Mutations in a nanobody directed at a Bacteroidota thioredoxin domain-containing protein

The target was a thioredoxin domain-containing protein from Bacteroidota: MNIKLVNFEQLKPAYINNDDVLYVVNFWATWCGPCVKELPHFMEVYEEFKSNKKFKMILVSLDDSDNLETAVKSFIVRMNLKGEIYLLDDIKKMNEWIPAVNKDWSGSIPATLVIKNGQTLSFDSRELSKNELIERIEKYL

The starting binder was this nanobody, numbered sequentially along its chain: DVQLQESGGGLVQAGGSLRLSCAASGSSISDLNPGWWRQAPGKEREFVARIFFGRATFLADSVKGRFTISIDSAENTLALQMNRLKPEDTAVYYCFAEGRDDYWGQGTQVTVSS

In silico complex, binder last:
Amino acid sequence: MNIKLVNFEQLKPAYINNDDVLYVVNFWATWCGPCVKELPHFMEVYEEFKSNKKFKMILVSLDDSDNLETAVKSFIVRMNLKGEIYLLDDIKKMNEWIPAVNKDWSGSIPATLVIKNGQTLSFDSRELSKNELIERIEKYL
Amino acid sequence: DVQLQESGGGLVQAGGSLRLSCAASGSSISDLNPGWWRQAPGKEREFVARIFFGRATFLADSVKGRFTISIDSAENTLALQMNRLKPEDTAVYYCFAEGRDDYWGQGTQVTVSS
């Protein structure tokens, strides 16, 4: 299991690329109950679409980085999280990166960004059902 | 279980100030990434301000420089200091916190007269 500790400048190249790939970027944390409820749906969708070279799923934890080796890694194992996984630790620049992810985003999680070639296609700052997630992927894939 | 109760709303003249308070029970508020949202008549609820990890503040552009958010750990309360109020700030203000669930207060009315 590989999770990378990153600041926002290090995170951006994970999903801001001019490669015609549809990126599904989900922001979550171990303490977030609605995130726990939706992540199994995201993993089902990941398994369905992972063989498509034009699809990529990025999971970004907003947990305190002090908990990386404990709560975060154990959660990833327990929830069987797959895809590219990052812990975003950039507390000092939250006023910069939160609006850079999406204008008017409060930083509330779960949140899901669908993006291609650096262009935001949808942003949802709420729990998504499996069908709602599939709808967004199929619309833009 | 976490409960949030707002206070401090009221009627104020444009240019005036108000201080909202949110008392938390059931958990330490600094562990919950708390904040304020507001809803004006006929509009969707919108973000105002938050504190992350008990220290990192984030404010909506529309209130930057006028509003200040803080935590009083001893009283387990979240505060919103609102200065240079405008009629556009008129709304019901809701205390919000993220934890095992999303927690909302019942809201407090702020009315800014011209």

All structures and binding outcomes below were predicted by computation, not measured.

The first mutant combined F53M and T57Y. Binder F53 had rested against target D64, I91 and M94, and T57 had made a backbone hydrogen bond to target N95. The mutant was predicted to bind far more weakly than the starting design. It could not be placed reliably on the target, so neither mutation could be singled out.

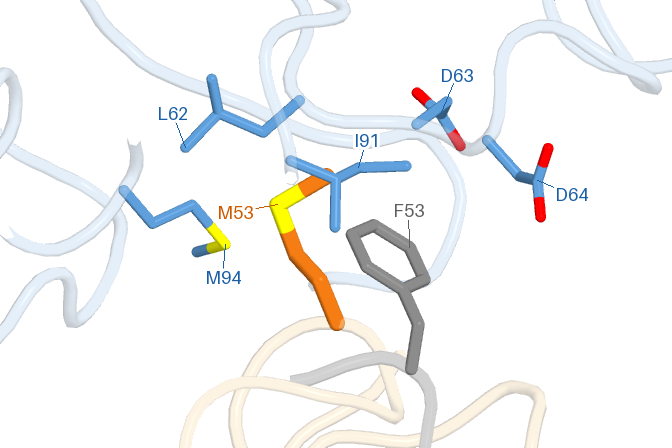
F53M is shown with the old side chain gray, the new one orange, and target L62, D63, D64, I91 and M94 blue. Here and below, any dashes link polar atoms that lie close in one sampled model; the text goes by what most predictions agree on, which may be fewer bonds.

F52V replaced a ring that touched target M94, I98 and G107. Following this mutation, predicted binding was greatly reduced. No dependable pose emerged, but valine was probably too small to cover this hydrophobic patch.

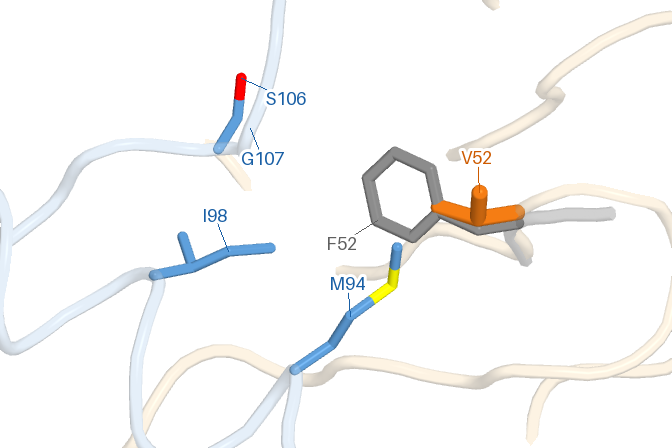
F52V is overlaid on the earlier pose beside target M94, I98 and G107.

R55H and F58I changed an arginine that grazed target I91 and a ring lying across target N95, I98, P99 and S106. Together they strongly disfavored modeled binding. The binding mode was uncertain; branched isoleucine may have fitted poorly where the flat ring had been.

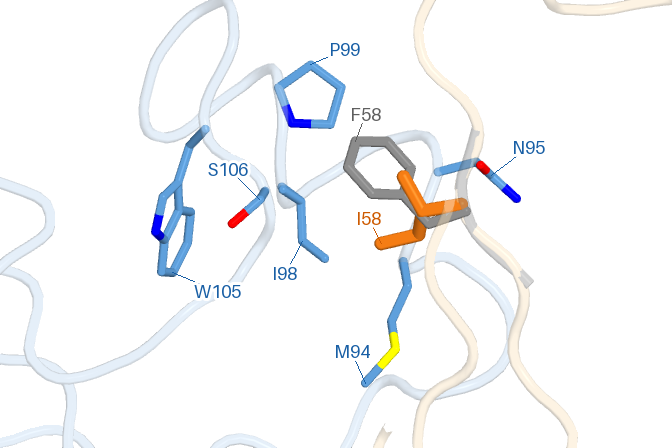
F58I is overlaid on the earlier pose near target N95, I98, P99 and S106.

R55L altered the same arginine, alongside R100E in CDR3, where the binder backbone had hydrogen-bonded to that of target W31 and G33. The predicted grip on the target loosened. Without a trustworthy pose, the contacts offered no explanation.

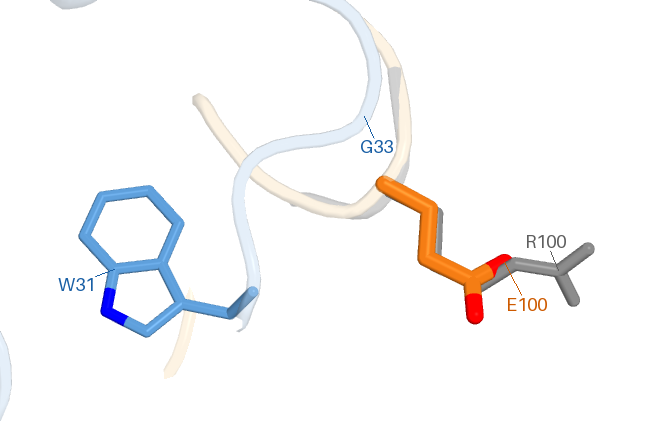
R100E is shown with target W31 and G33.

N33D changed a CDR1 residue that brushed target W31, while F58Y added a hydroxyl to the ring over target I98 and P99. This mutant was expected to bind far worse. Its placement was unresolved, leaving the cause open.

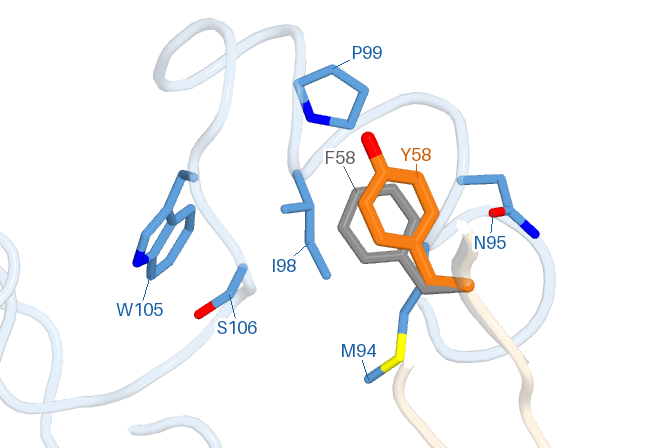
F58Y is overlaid on the earlier pose near target N95, I98, P99 and S106.

R100W replaced the arginine that had held target W31 and G33 through its backbone alone. The modeled complex appeared more stable, and the mutant became the best design so far. The tryptophan kept the backbone bond to target G33 and lay against W31, C32, G33 and V36, probably burying nonpolar surface that arginine had left uncovered.

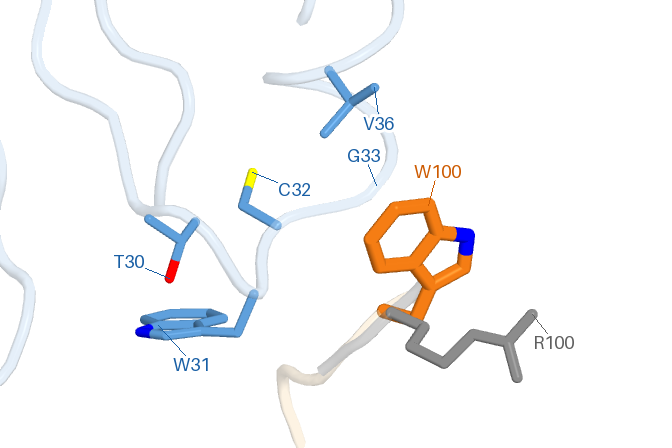
R100W is shown with target W31, C32, G33 and V36.

On this background, R50K replaced a hydrogen-bond donor to target S108, and F58Y again modified the ring over target I98 and P99. Predicted binding was weaker than for the best design so far. K50 kept the bond and Y58 added contact with target M94, but binder L59 lost its backbone bond to target N95, suggesting an unfavorable shift in CDR2.

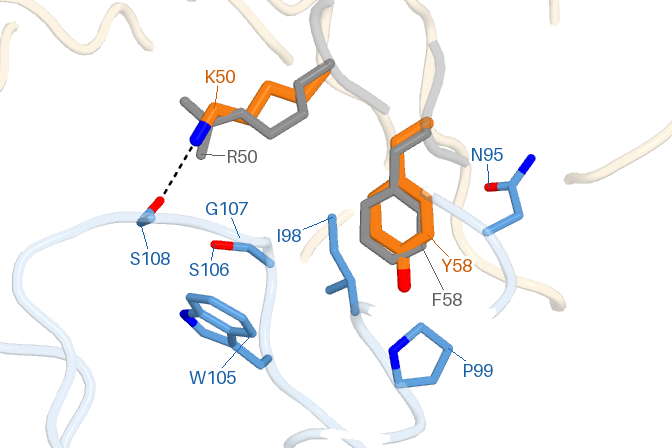
F58Y and R50K are shown with target N95, I98, P99, S106 and S108.

F53R was paired with E98Q. Binder F53 now touched target D63 and D64, while E98 contacted target W31 and S108 and hydrogen-bonded to the I109 backbone. Following these mutations, predicted binding was enhanced, and both were kept. R53 formed a salt bridge with target D89, bonded to the L62 and D63 backbones, and touched D64 and I91. Q98 preserved the glutamate's contacts, although binder L59 lost its bond to target N95. A positive charge in this acidic patch plausibly helped, but neither mutation was tested alone.

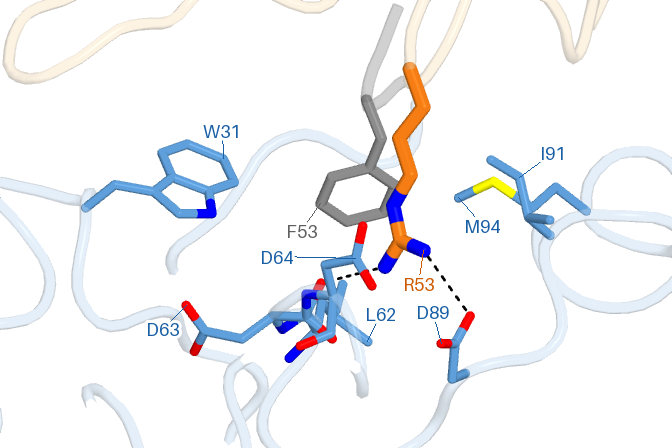
F53R is shown with target L62, D63, D64, D89 and I91.

R53L took that arginine out of the acidic patch, accompanied by F58Y over target I98 and P99. The pair disfavored modeled binding. L53 touched only target I91, while Y58 bonded to the target W105 backbone and binder L59 regained its bond to target N95. These additions apparently could not offset losing the arginine's polar network.

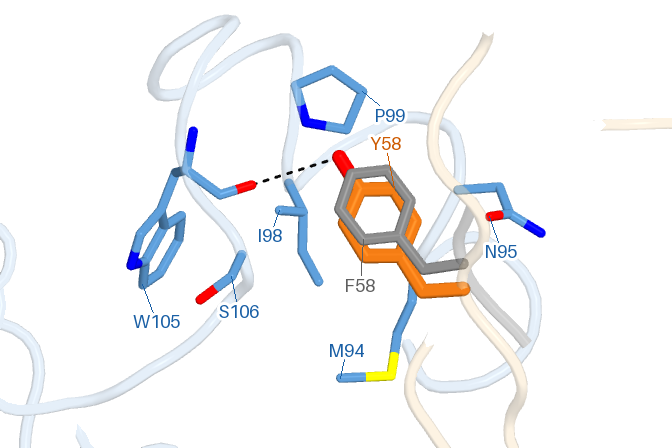
F58Y is shown with target N95, I98, P99, W105 and S106.

A56G removed a methyl group from a residue resting on target I91. The predicted grip neither tightened nor loosened, and alanine stayed. G56 only skimmed target I91 and M94, but binder N33, R55 and L59 gained contacts with target W31, I91 and N95, respectively, perhaps compensating.

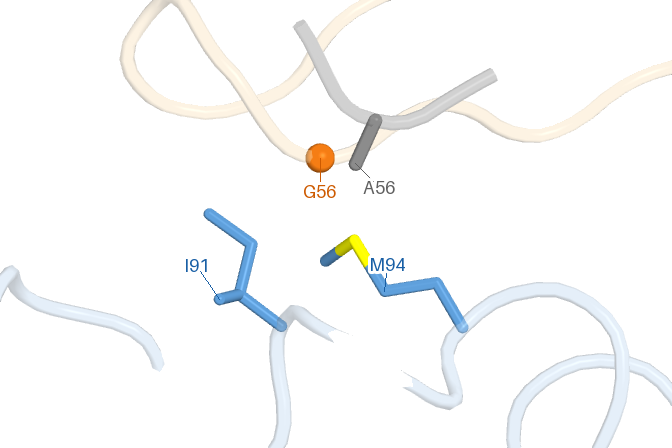
A56G is shown with target I91 and M94.

R55E reversed a charge at the edge of target I91, and F58L replaced the ring spanning target N95, I98, P99 and S106. The mutant was expected to bind better, and both mutations were carried forward. E55 settled against target I91, L58 kept the ring's contacts except N95, and binder A56 reached target M94. The smaller leucine may have let the loop sit closer.

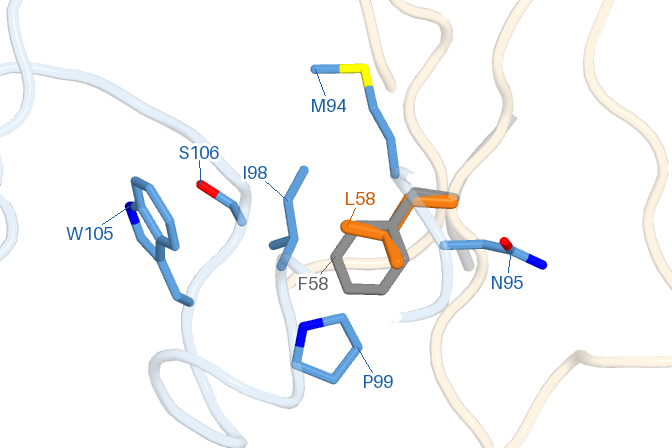
F58L is shown with target M94, N95, I98, P99 and S106.

E55R then restored arginine where glutamate touched target I91. The modeled complex appeared about as stable as the best design so far, which kept E55. Arginine made the same contact, suggesting that charge mattered little here and that the preceding gain came mainly from F58L.

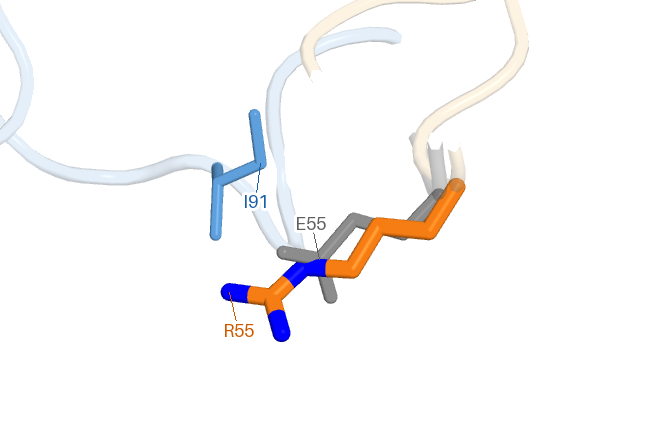
E55R is shown with target I91.

F52A removed the ring against target M94, I98 and G107, while Q98L replaced the glutamine that touched target W31 and S108 and bonded to I109. Predicted binding was far weaker. No reliable pose was found, though the result was consistent with F52V in suggesting a need for bulk at binder position 52.

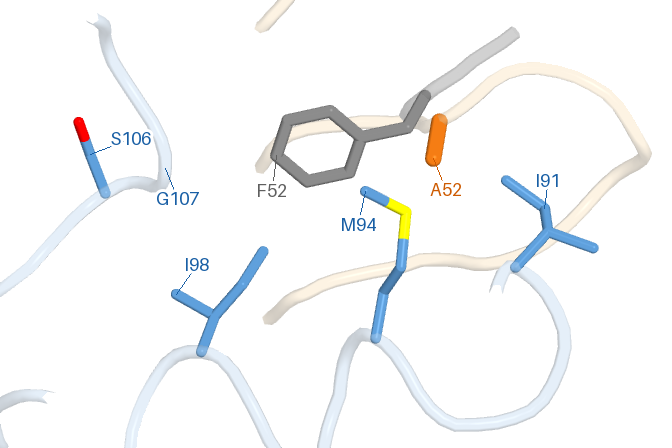
F52A is overlaid on the earlier pose beside target M94, I98 and G107.

R50Y replaced the arginine bonded to target S108 and the S106 backbone, and A56E put a charge where alanine met target I91 and M94. Following these mutations, predicted binding was sharply reduced. Y50 touched both serines without hydrogen bonds, while E56 touched target M94 and bonded to N95. Binder F52 shifted from target I98 and G107 toward W31 and I91, and binder L58 left target P99. Losing the serine bonds may have outweighed the new contacts.

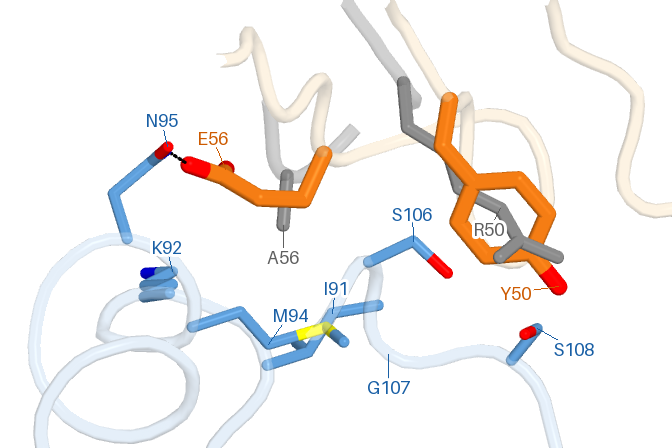
A56E and R50Y are shown with target I91, M94, N95, S106 and S108.

R50H, R53H and W100V changed the residues engaging, respectively, the target's serines, its acidic D64 and D89, and its surface from W31 to V36. The combination strongly disfavored modeled binding. The pose was uncertain, but the shorter side chains probably could not reach the same partners.

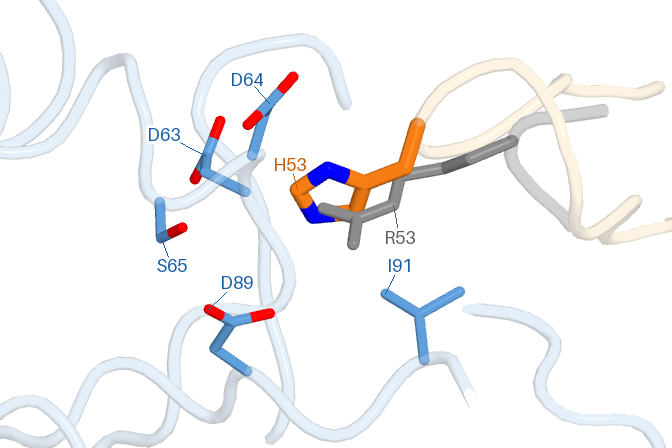
R53H is shown with target D63, D64, D89 and I91.

R50Y again replaced the arginine at target S106 and S108, this time with F52Y at target M94, I98 and G107. The predicted grip loosened greatly. Y50 scarcely reached the serines, while Y52 touched target I91 and M94 and bonded to the L62 backbone. Loss of the arginine's hydrogen bonds was again a plausible cause, though not an isolated one.

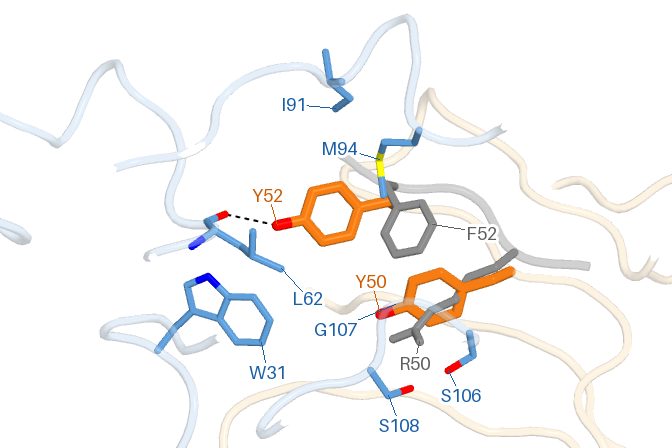
F52Y and R50Y are shown with target L62, I91, M94, S106 and S108.

N33Y, A56G and L58F were made together. Binder N33 had grazed target W31, A56 had met target I91 and M94, and L58 had covered target I98, P99 and S106. The mutant was expected to bind better, and all three were retained. Y33 lay against target W31, M94 and G107 and hydrogen-bonded to the G107 backbone. F58 added target M94 and N95, while G56 made little contact. Binder F52 traded target I98 and G107 for W31 and I91, and binder R50 lost its bond to target S106. Tyrosine may have filled unused space, although its contribution was not separated.

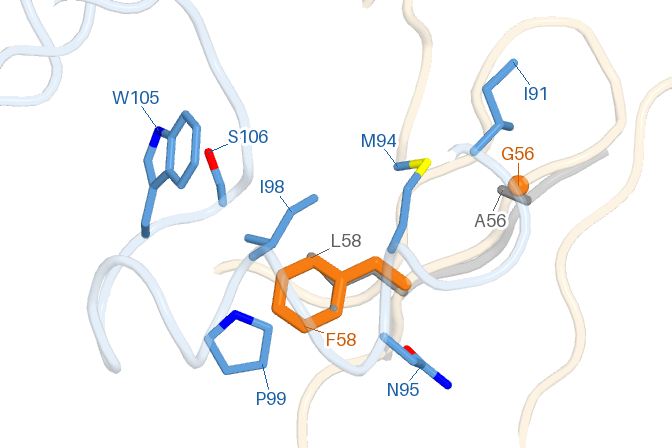
L58F and A56G are shown with target I91, M94, N95, I98 and P99.

T57I altered a residue sharing a backbone hydrogen bond with target N95, and F96P one that brushed target S108. The modeled complex appeared far less stable than the best design so far. I57 lost the bond, P96 made no lasting contact, and binder W100 left target W31, despite added bonds from binder R50 and Q98 to the target serines. Proline may have distorted the base of CDR3.

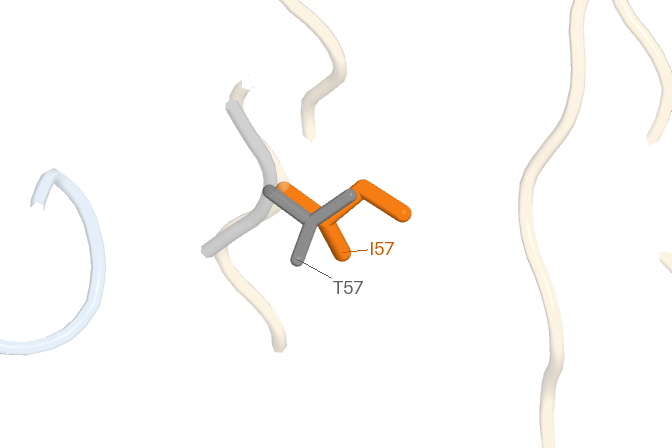
T57I is shown in close-up.

The best design overall carried N33Y, F53R, R55E, A56G, E98Q and R100W, and was predicted to bind far better than the start, with a confidently modeled interface: DVQLQESGGGLVQAGGSLRLSCAASGSSISDLYPGWWRQAPGKEREFVARIFRGEGTFLADSVKGRFTISIDSAENTLALQMNRLKPEDTAVYYCFAQGWDDYWGQGTQVTVSS

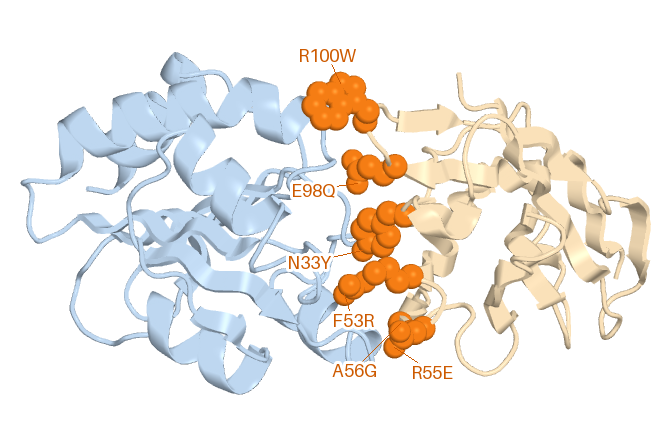
The final complex is shown with the target pale blue, the binder pale orange, and side chains differing from the start as orange spheres.

Overall, the predictions favored large aromatic binder residues over target W31, V36, I91 and M94: tryptophan at 100, phenylalanine at 52 and, less certainly, tyrosine at 33. They also favored arginine at 53 facing the acidic patch around target D64, arginine at 50 bonding to target S108, and a polar residue such as glutamine at 98 for the target I109 backbone. Leucine or phenylalanine at 58 suited target I98 and P99. Framework W37 and F47 covered target S106, and the backbones of binder T57 and L59 held target N95. Binder position 55 tolerated either charge, and 56 alanine or glycine.

The predictions argued most directly against shrinking binder F52. Replacing R50 or R53, placing tyrosine or isoleucine at 58, and introducing proline at 96 also accompanied weaker predicted binding, although each was seen only alongside other mutations.